# Nanobody mutations against pimeloyl-[acyl-carrier protein] methyl ester esterase

Target, an esterase from Alphaproteobacteria (possibly one domain of it): MKVMLFHGWGFDASFWEGVVACLPAGSAIVACAERGYFGASVTEAWPEGPRAGTVAVGHSMGMLHLLADAPRDPPGAMLSINGFARFCAGPDFPAGVPGRLPTRMLARLETAPAEVLATFRAGQGEGAAGLAEPPPTIAGERLADDLCLLIDADMRAQWASFTGPKAALAGVDDALITRAHAFACFGDALRQIPGGHLLPLTAPRLCADAILALGAGL

Starting binder, a 121-residue nanobody: QVQLQESGGGLVQPGGSLRLSCAASGRPFGLYKMSWFRQAPGKEREFVAVAKYGSGSAFYADSVQGRFTVSRDDAKNTVYLQMNSLKPEDTAVYYCAIIRRLLGGKEEDYWGQGTQVTVSA

The predicted pose of the binder on its target:
């Protein structure tokens, strides 16, 4: 079984270590996208072969990255974990986050990227206290580019048009993405489970089991 | 690296229509706002339209509002500019672009080579 993992804003590919440890080591082929926020090279290399055999997984903003990439060469299945198809509120999407919040973060990245990142990571709720300090090298330009994506993207059509198996996990106590927000994106595919915004860190087994369940049908 | 290639330019009579295409290669197309700019002879390059990420809204310069429509096909990594009711003042080289915001306010952009549109009576 092949798995492709997309981390969220302010994190890196190491975010997935707990989930990967819960996957069958001898039979799962796992690749992680890397956005390069901390100096690592950017990569979105998928497992070799047709993507129809791959379960693609996005955490938080990583779901926007997955949905943006999918129309070109769709995966076999999709899983959202603490994710969304549209982040910011708008006239036809009242359930989203007020746009002024990420806009203020974007403005502050210019002068205080480490403080913006630290505040963001501290505000993640359950699991945040266990986060390692981010590497001292911060690629502020990549953080800013991806924050622009959070402000402006609308990938609801991409989610709706995907015809393979798909599911969405949301934390009951997620302080960033409310139930109404997640439901407005994912509808009947949504499943709420105990936990906050960092389910891959706090419930890695549940995340891995959801991946395996989707992959079983491929 | 993102590479952009425009096509679809040509000669057209006033009131006519053209559809420009811009194919992107390299990174996933859906992660970028895709813009059209134009430059008439002896003039500064000016904004025409932008297609936001995914199915987001589009914005247009006042001079083309209601006549031009920007759209995108992320499956084909292509953005389109449908130009209707063309006027001689629309004569220009049209560029596809990705405009990026950088720390410090500086923008680092990707530009295509341009395609000529000539509207002539």
């Amino acid at each position: 079984m092949k798995v492709m993992l997309f981390h969220g804003w302010g994190f890196d590919a190491s975010f997935w270590e707990g989930v990967v440890a819960c996957l069958p080591a001898g039979s799962a082929i796992v690749a992680c996208a890397e956005r390069g926020y901390f100096g690592a090279s950017v990569t979105e290399a998928w497992p070799e072969g047709p993507r129809a055999g791959t379960v693609a997984v996005g955490h938080s903003m990583g779901m926007l990255h997955l949905l943006a990439d999918a129309p070109r060469d769709p995966p076999g299945a999709m899983l959202s974990i603490n994710g969304f198809a549209r982040f910011c509120a708008g006239p036809d999407f009242p359930a989203g986050v007020p746009g002024r919040l990420p806009t203020r973060m974007l403005a502050r990245l210019e002068t205080a990227p480490a403080e913006v990142l630290a505040t963001f990571r501290a505000g993640q709720g359950e699991g945040a206290a266990g986060l390692a300090e981010p590497p001292p090298t911060i690629a502020g330009e990549r953080l800013a580019d991806d924050l622009c994506l959070l402000i402006d993207a609308d990938m609801r059509a991409q989610w709706a048009s995907f015809t393979g198996p798909k599911a969405a996990l949301a934390g009951v106590d997620d302080a960033l993405i409310t139930r109404a927000h997640a439901f407005a994106c994912f509808g009947d595919a949504l499943r709420q489970i105990p936990g906050g915004h960092l389910l891959p860190l706090t419930a890695p087994r549940l995340c891995a089991d959801a991946i395996l369940a989707l992959g079983a049908g491929l | 690296q993102v590479q952009l290639q425009e096509s679809g330019g040509g000669l057209v009579q006033p009131g006519g229509s053209l559809r420009l295409s811009c194919a992107a290669s390299g990174r996933p197309f859906g992660l970028y706002k895709m813009s059209w700019f134009r430059q008439a002879p002896g003039k500064e390059r000016e904004f025409v339209a932008v297609a936001k990420y995914g199915s987001g809204s589009a914005f247009y310069a006042d001079s083309v509002q209601g006549r031009f429509t920007v759209s995108r096909d992320d499956a084909k990594n292509t953005v389109y500019l449908q130009m209707n009711s063309l006027k001689p003042e629309d004569t220009a080289v049209y560029y596809c672009a990705i405009i990026r915001r950088l720390l410090g306010g500086k923008e680092e952009d990707y530009w295509g080579q341009g395609t000529q549109v000539t509207v002539s009576a």

The site on the target is largely acidic. It includes a helical stretch from E141 to D152, the following loop at A153 to M155, and a patch from H65 to R72. Numbering is sequential along each chain, with no antibody scheme.

Every structure and effect described here comes from computational prediction, and none has been measured. The starting binder, which has no reliably modelled position on the target, is the current lead as the rounds begin.

## Round 1: K33→P, S55→D, L102→T

Introducing K33→P, S55→D and L102→T into the binder lowers its predicted affinity. The mutations fall in CDR1, CDR2 and CDR3 respectively. Neither design docks convincingly, so contacts cannot explain the loss.

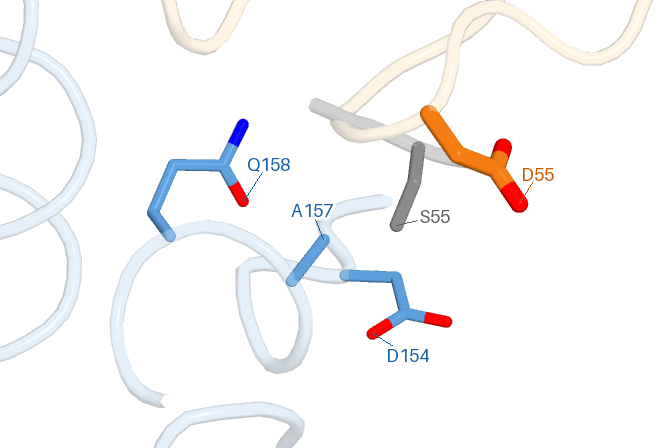
S55→D near target D154, A157 and Q158, with the old side chain gray, the new one orange and target residues blue. Here and below, any dashes link polar atoms that lie close in one sampled model; a bond that most other predictions lack is treated as absent in the text.

## Round 2: R27→Q, G30→F, K33→Y

The model's output for R27→Q, G30→F and K33→Y is impaired binding. CDR1 gives up positive charge, which may matter against an acidic surface, but there is no dependable structure to check this against.

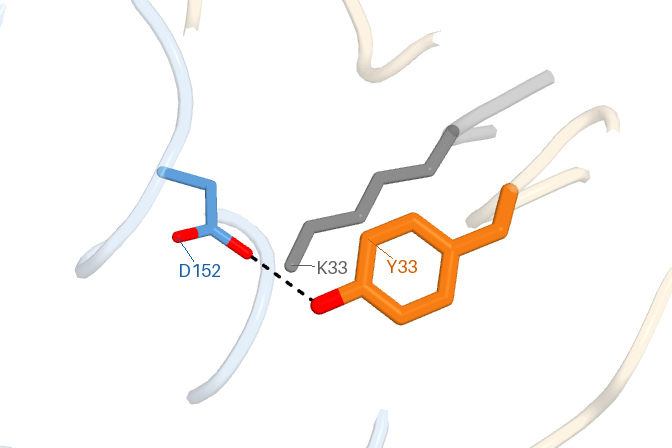
K33→Y beside target D152.

## Round 3: Y53→L

For the Y53→L variant, we'd expect weaker binding than the current lead's. Replacing this CDR2 ring with an aliphatic side chain leaves the placement uncertain and the loss unexplained. The starting binder stays.

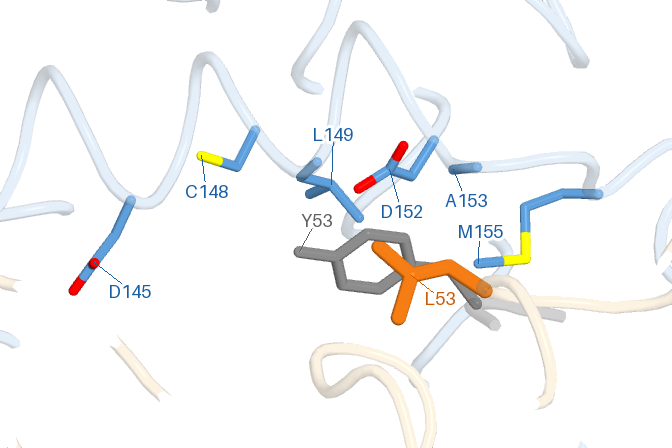
Y53→L with target C148, L149, D152 and A153.

## Round 4: P28→E, Y53→V

With the current lead as the baseline, P28→E and Y53→V raise predicted affinity, and both are carried forward. A defined complex appears. In CDR1, E28 forms salt bridges with target R35 and R142. V53 rests against target L149 and A153, and its backbone hydrogen-bonds to that of D154. Either mutation could be responsible.

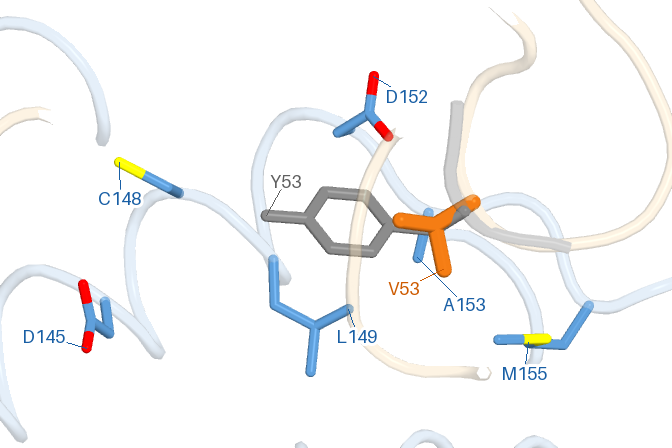
Y53→V with target L149, A153 and their neighbours.

## Round 5: K33→L, V53→Y, K106→R

K33→L, V53→Y and K106→R together are expected to lower affinity sharply. In the lead, K33 touches target D152, V53 sits against L149 and A153, and K106 in CDR3 has no stable partner. The variant no longer docks reliably, and the cause cannot be narrowed to one mutation.

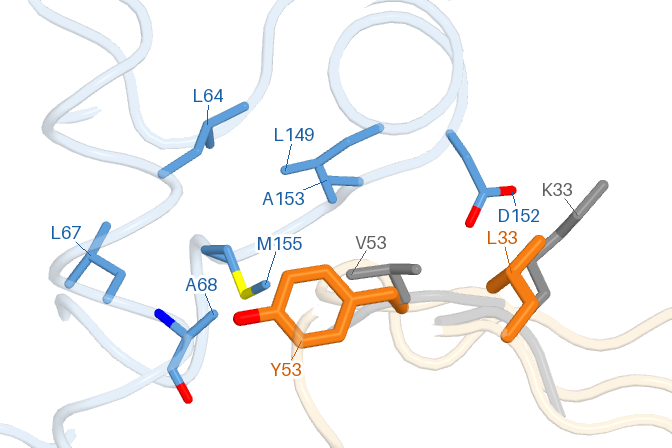
V53→Y and K33→L, overlaid on the earlier pose, near target L149, D152 and A153.

## Round 6: L31→K, R100→K, L103→F

After L31→K, R100→K and L103→F, the binder is predicted to show a large loss in affinity. All three positions touch the target in the lead: L31 at H65, A68 and L149, R100 through a salt bridge to D145, and L103 around L109 and A144. The variant has no settled placement. Putting a charge into L31's largely nonpolar contact is one plausible cost.

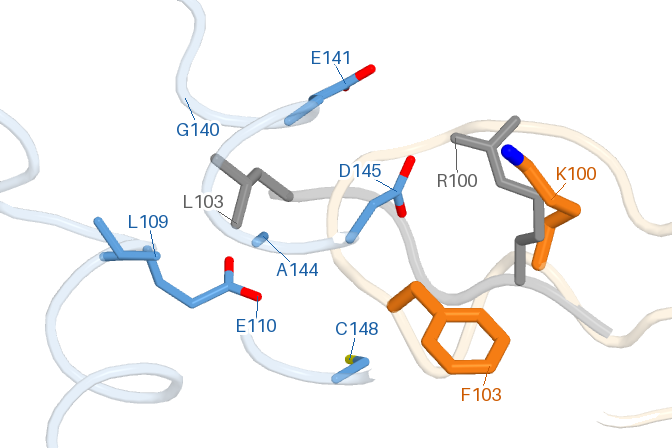
L103→F and R100→K, overlaid on the earlier pose, near target L109, A144 and D145.

## Round 7: V53→F

Introducing V53→F greatly lowers predicted affinity, and the defined complex is lost. Valine's contact with target L149 and A153 evidently needs more than hydrophobicity to replace it. The ring may fit poorly in this lead's particular arrangement.

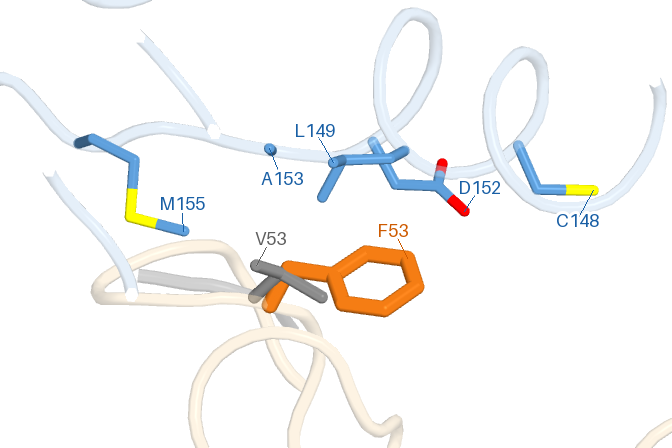
V53→F with target C148, L149 and A153.

## Round 8: G54→S, S55→R, L103→K

Modelling G54→S, S55→R and L103→K gives severely impaired binding, with no trustworthy placement. In the lead, G54 grazes target D154, M155 and Q158, S55 hydrogen-bonds to the D154 backbone, and L103 lies against L109 and A144. Crowding in CDR2 or the new charge at 103 could each contribute.

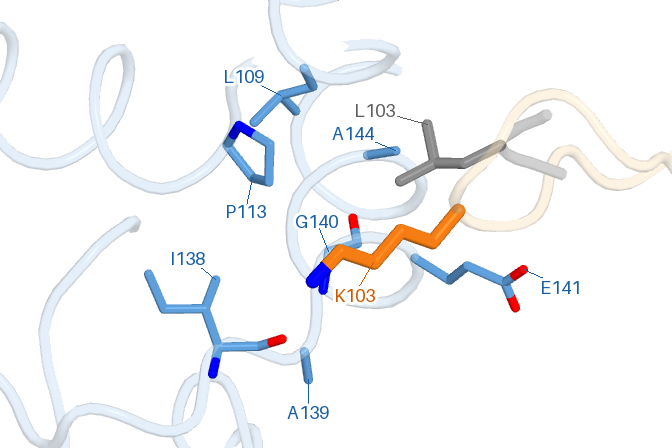
L103→K, overlaid on the earlier pose, near target L109, E141 and A144.

## Round 9: V53→Y, I99→G, K106→R

For V53→Y, I99→G and K106→R, we'd expect stronger binding than the current lead's, and all three are kept. The binder shifts on the target. Y53 spreads across target C148, L149, D152 and A153, and R106 gains a salt bridge to D145 as R100 loses its own. E28 trades target R35 for R72, coming close to D69, and L31 leaves A68.

Round 5 shared the mutations at 53 and 106, so the difference lies in having G99, retaining K33, or both. Position 99 has no stable target contact before or after, but glycine may let CDR3 rearrange.

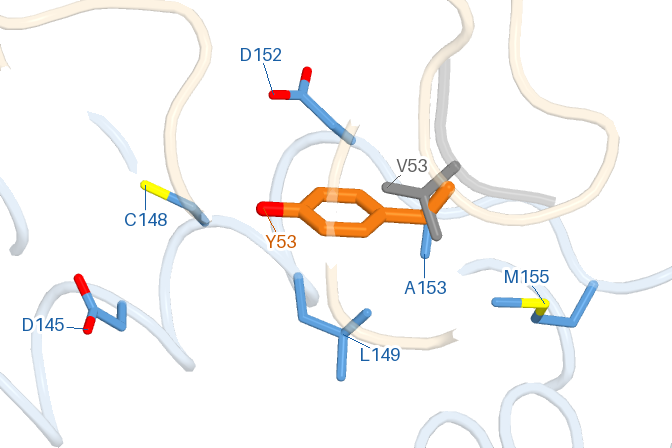
V53→Y with target C148, L149, D152 and A153.

## Round 10: G30→L, G54→L, R101→L

Relative to the current lead, G30→L, G54→L and R101→L cut predicted affinity steeply, and docking becomes uncertain. Leucine cannot replace R101's salt bridges to target E141 and D145. Both glycines skim the target near M155, where there may be little room for side chains.

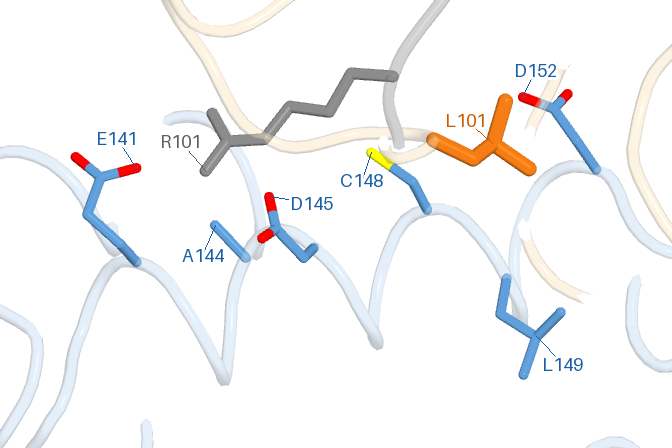
R101→L, overlaid on the earlier pose, near target E141, D145 and C148.

## Round 11: E28→T

E28→T in the binder is expected to raise affinity, and it joins the lead. Glutamate forms a salt bridge with target R72 but sits near the like-charged D69. Threonine still touches R72 without that repulsion, a relief that seems to outweigh the lost bridge.

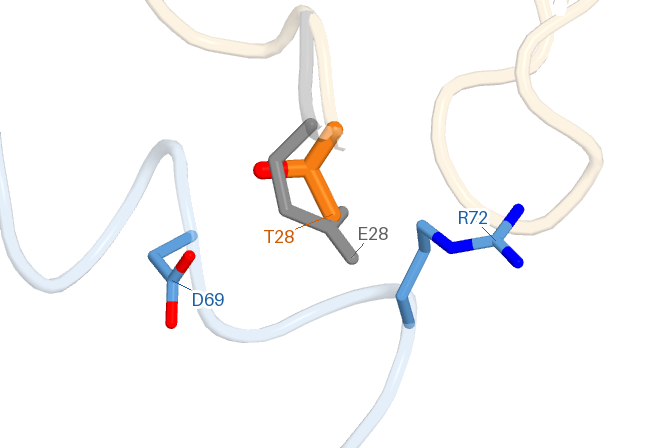
E28→T with target D69 and R72.

## Round 12: T28→N, S55→D, R106→I

After T28→N, S55→D and R106→I, predicted affinity falls far below the current lead's. N28 gains hydrogen bonds to target D69, and D55 keeps the backbone bond to D154, though it places an acid beside an acid. I106 loses the salt bridge to D145, while R100 lets go of the D145 backbone and R101 of A144 and C148. This loosening of CDR3 may outweigh the new bonds.

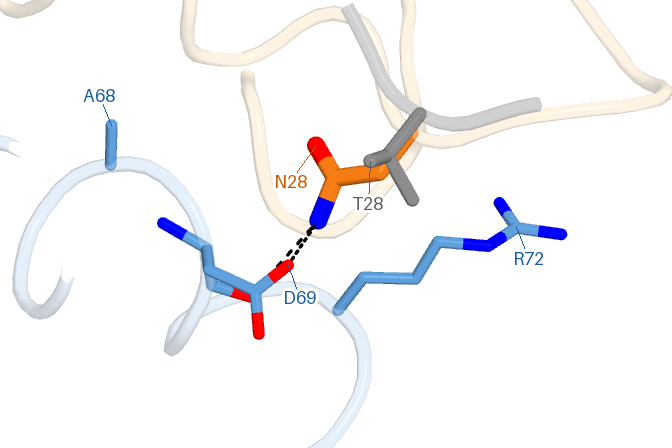
T28→N with target A68, D69 and R72.

## Round 13: G30→I, L31→A, R101→Y

Introducing G30→I, L31→A and R101→Y drastically lowers predicted affinity and leaves no clear binding position. Alanine offers less than L31 to target H65 and L149, tyrosine lacks R101's charge for E141 and D145, and isoleucine adds bulk near A68 and M155. Their separate costs are unknown.

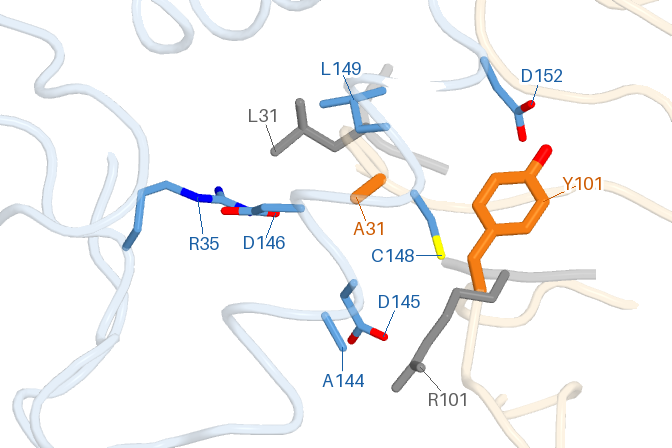
R101→Y and L31→A with target D145, C148 and L149.

## Round 14: S55→R

The model's output for S55→R is heavily impaired binding. Arginine keeps the backbone hydrogen bond to target D154 and adds a salt bridge with it. However, it also approaches target R156, and binder R101 loses contact with A144. Repulsion or bulk may cost more than the bridge returns.

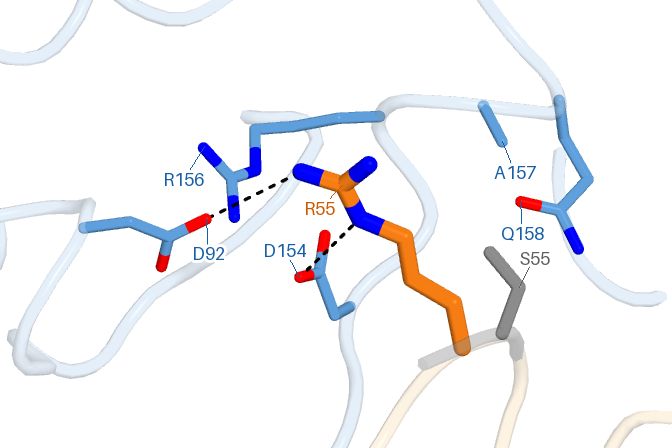
S55→R with target D154 and R156.

## Round 15: Y53→H, R100→W

For the Y53→H, R100→W variant, we'd expect much weaker binding than the current lead's. Histidine has less surface than Y53 for target C148, L149, D152 and A153. Tryptophan cannot supply the salt bridge that R100 now makes with D146. The complex becomes uncertain, and either change could be the cause.

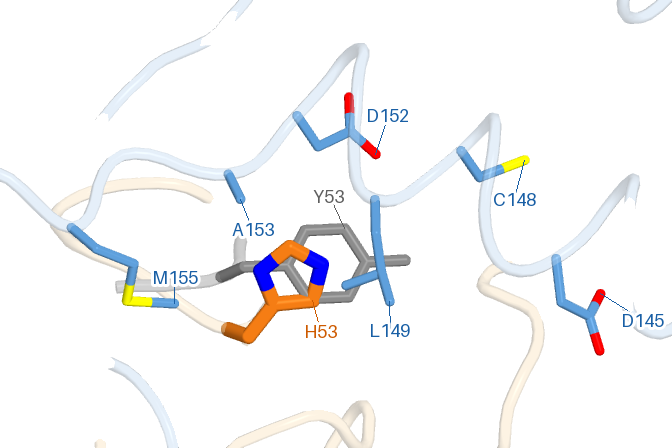
Y53→H with target C148, L149, D152 and A153.

## Round 16: K33→L, L103→F, E108→P

With the current lead as the baseline, K33→L, L103→F and E108→P raise predicted affinity, and all are carried forward. The contacts don't explain this: K33's salt bridge to target D152 disappears, and none of the new residues touches the target consistently. Proline may stiffen CDR3, and it removes a negative charge. L33 and F103 appeared in the losses of rounds 5 and 6, so their effects need to be read in context.

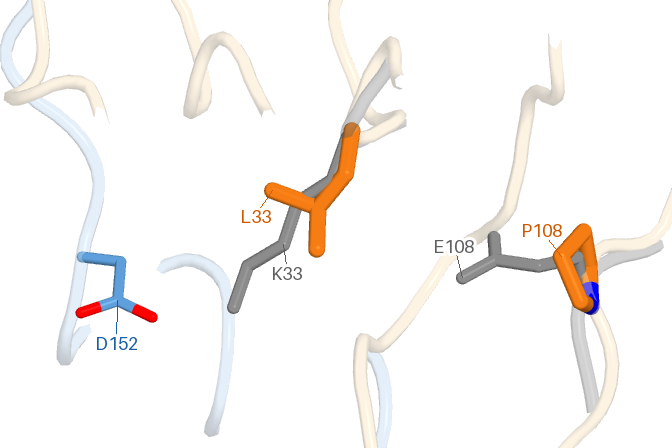
K33→L and E108→P with target D152.

## Round 17: R100→I

R100→I in the binder is expected to lower affinity substantially. Isoleucine still touches target D145, but gives up the hydrogen bond to its backbone and the salt bridge to D146. Binder R101 also loses its packing against D145. Escaping the like charge of target R35 and restoring L31's contact with A68 apparently do not compensate.

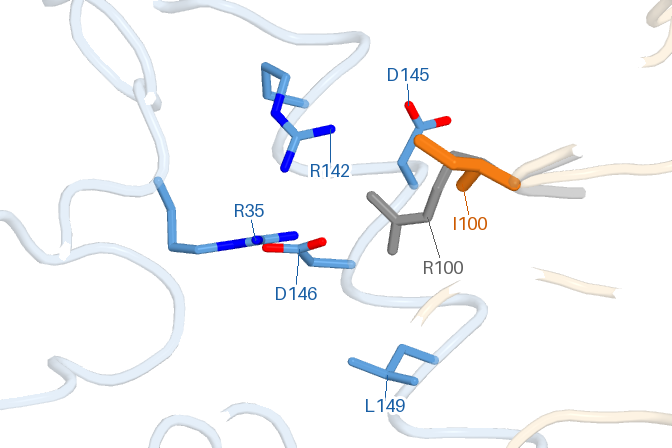
R100→I with target R35, D145 and D146.

## What the target wants from a binder

The best design is the lead from round 16: QVQLQESGGGLVQPGGSLRLSCAASGRTFGLYLMSWFRQAPGKEREFVAVAKYGSGSAFYADSVQGRFTVSRDDAKNTVYLQMNSLKPEDTAVYYCAIGRRLFGGREPDYWGQGTQVTVSA

It differs from the start by P28→T, K33→L, I99→G, L103→F, K106→R and E108→P, with position 53 back at tyrosine. Its interface is confidently modelled, and its predicted binding is far stronger.

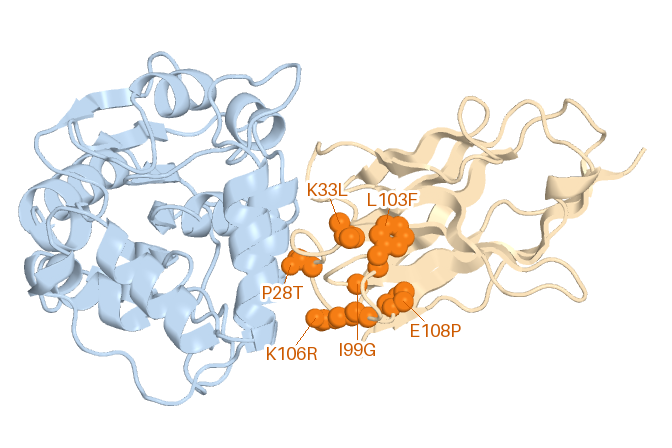
The final complex, with the target pale blue, the binder pale orange and side chains that differ from the start as orange spheres.

The predictions favor CDR3 arginines against the target's acidic helix. R100 pairs with D146, while R101 and R106 both pair with E141 and D145. Only R100 is tested alone, but every variant replacing one of these arginines is predicted to bind much more weakly.

Beside this, they favor binder Y53 across target C148 to A153, in the setting of G99 and R106, and L31 against target H65 and L149. Binder K52 forms a salt bridge with D152, and the backbones of Y53 and S55 bond to D154. Small, neutral, polar T28 suits the mixed charges of target D69 and R72. Framework D74, A75 and N77 rest against target P71 and R72, though they remain untested.

The predictions argue against an acid at 28 in this pose, arginine at 55, and loss of charge at 100. Less directly, they disfavor enlarging G30 or G54 and replacing L31. An added salt bridge is not enough to justify a mutation here, especially when it brings the side chain near a like charge.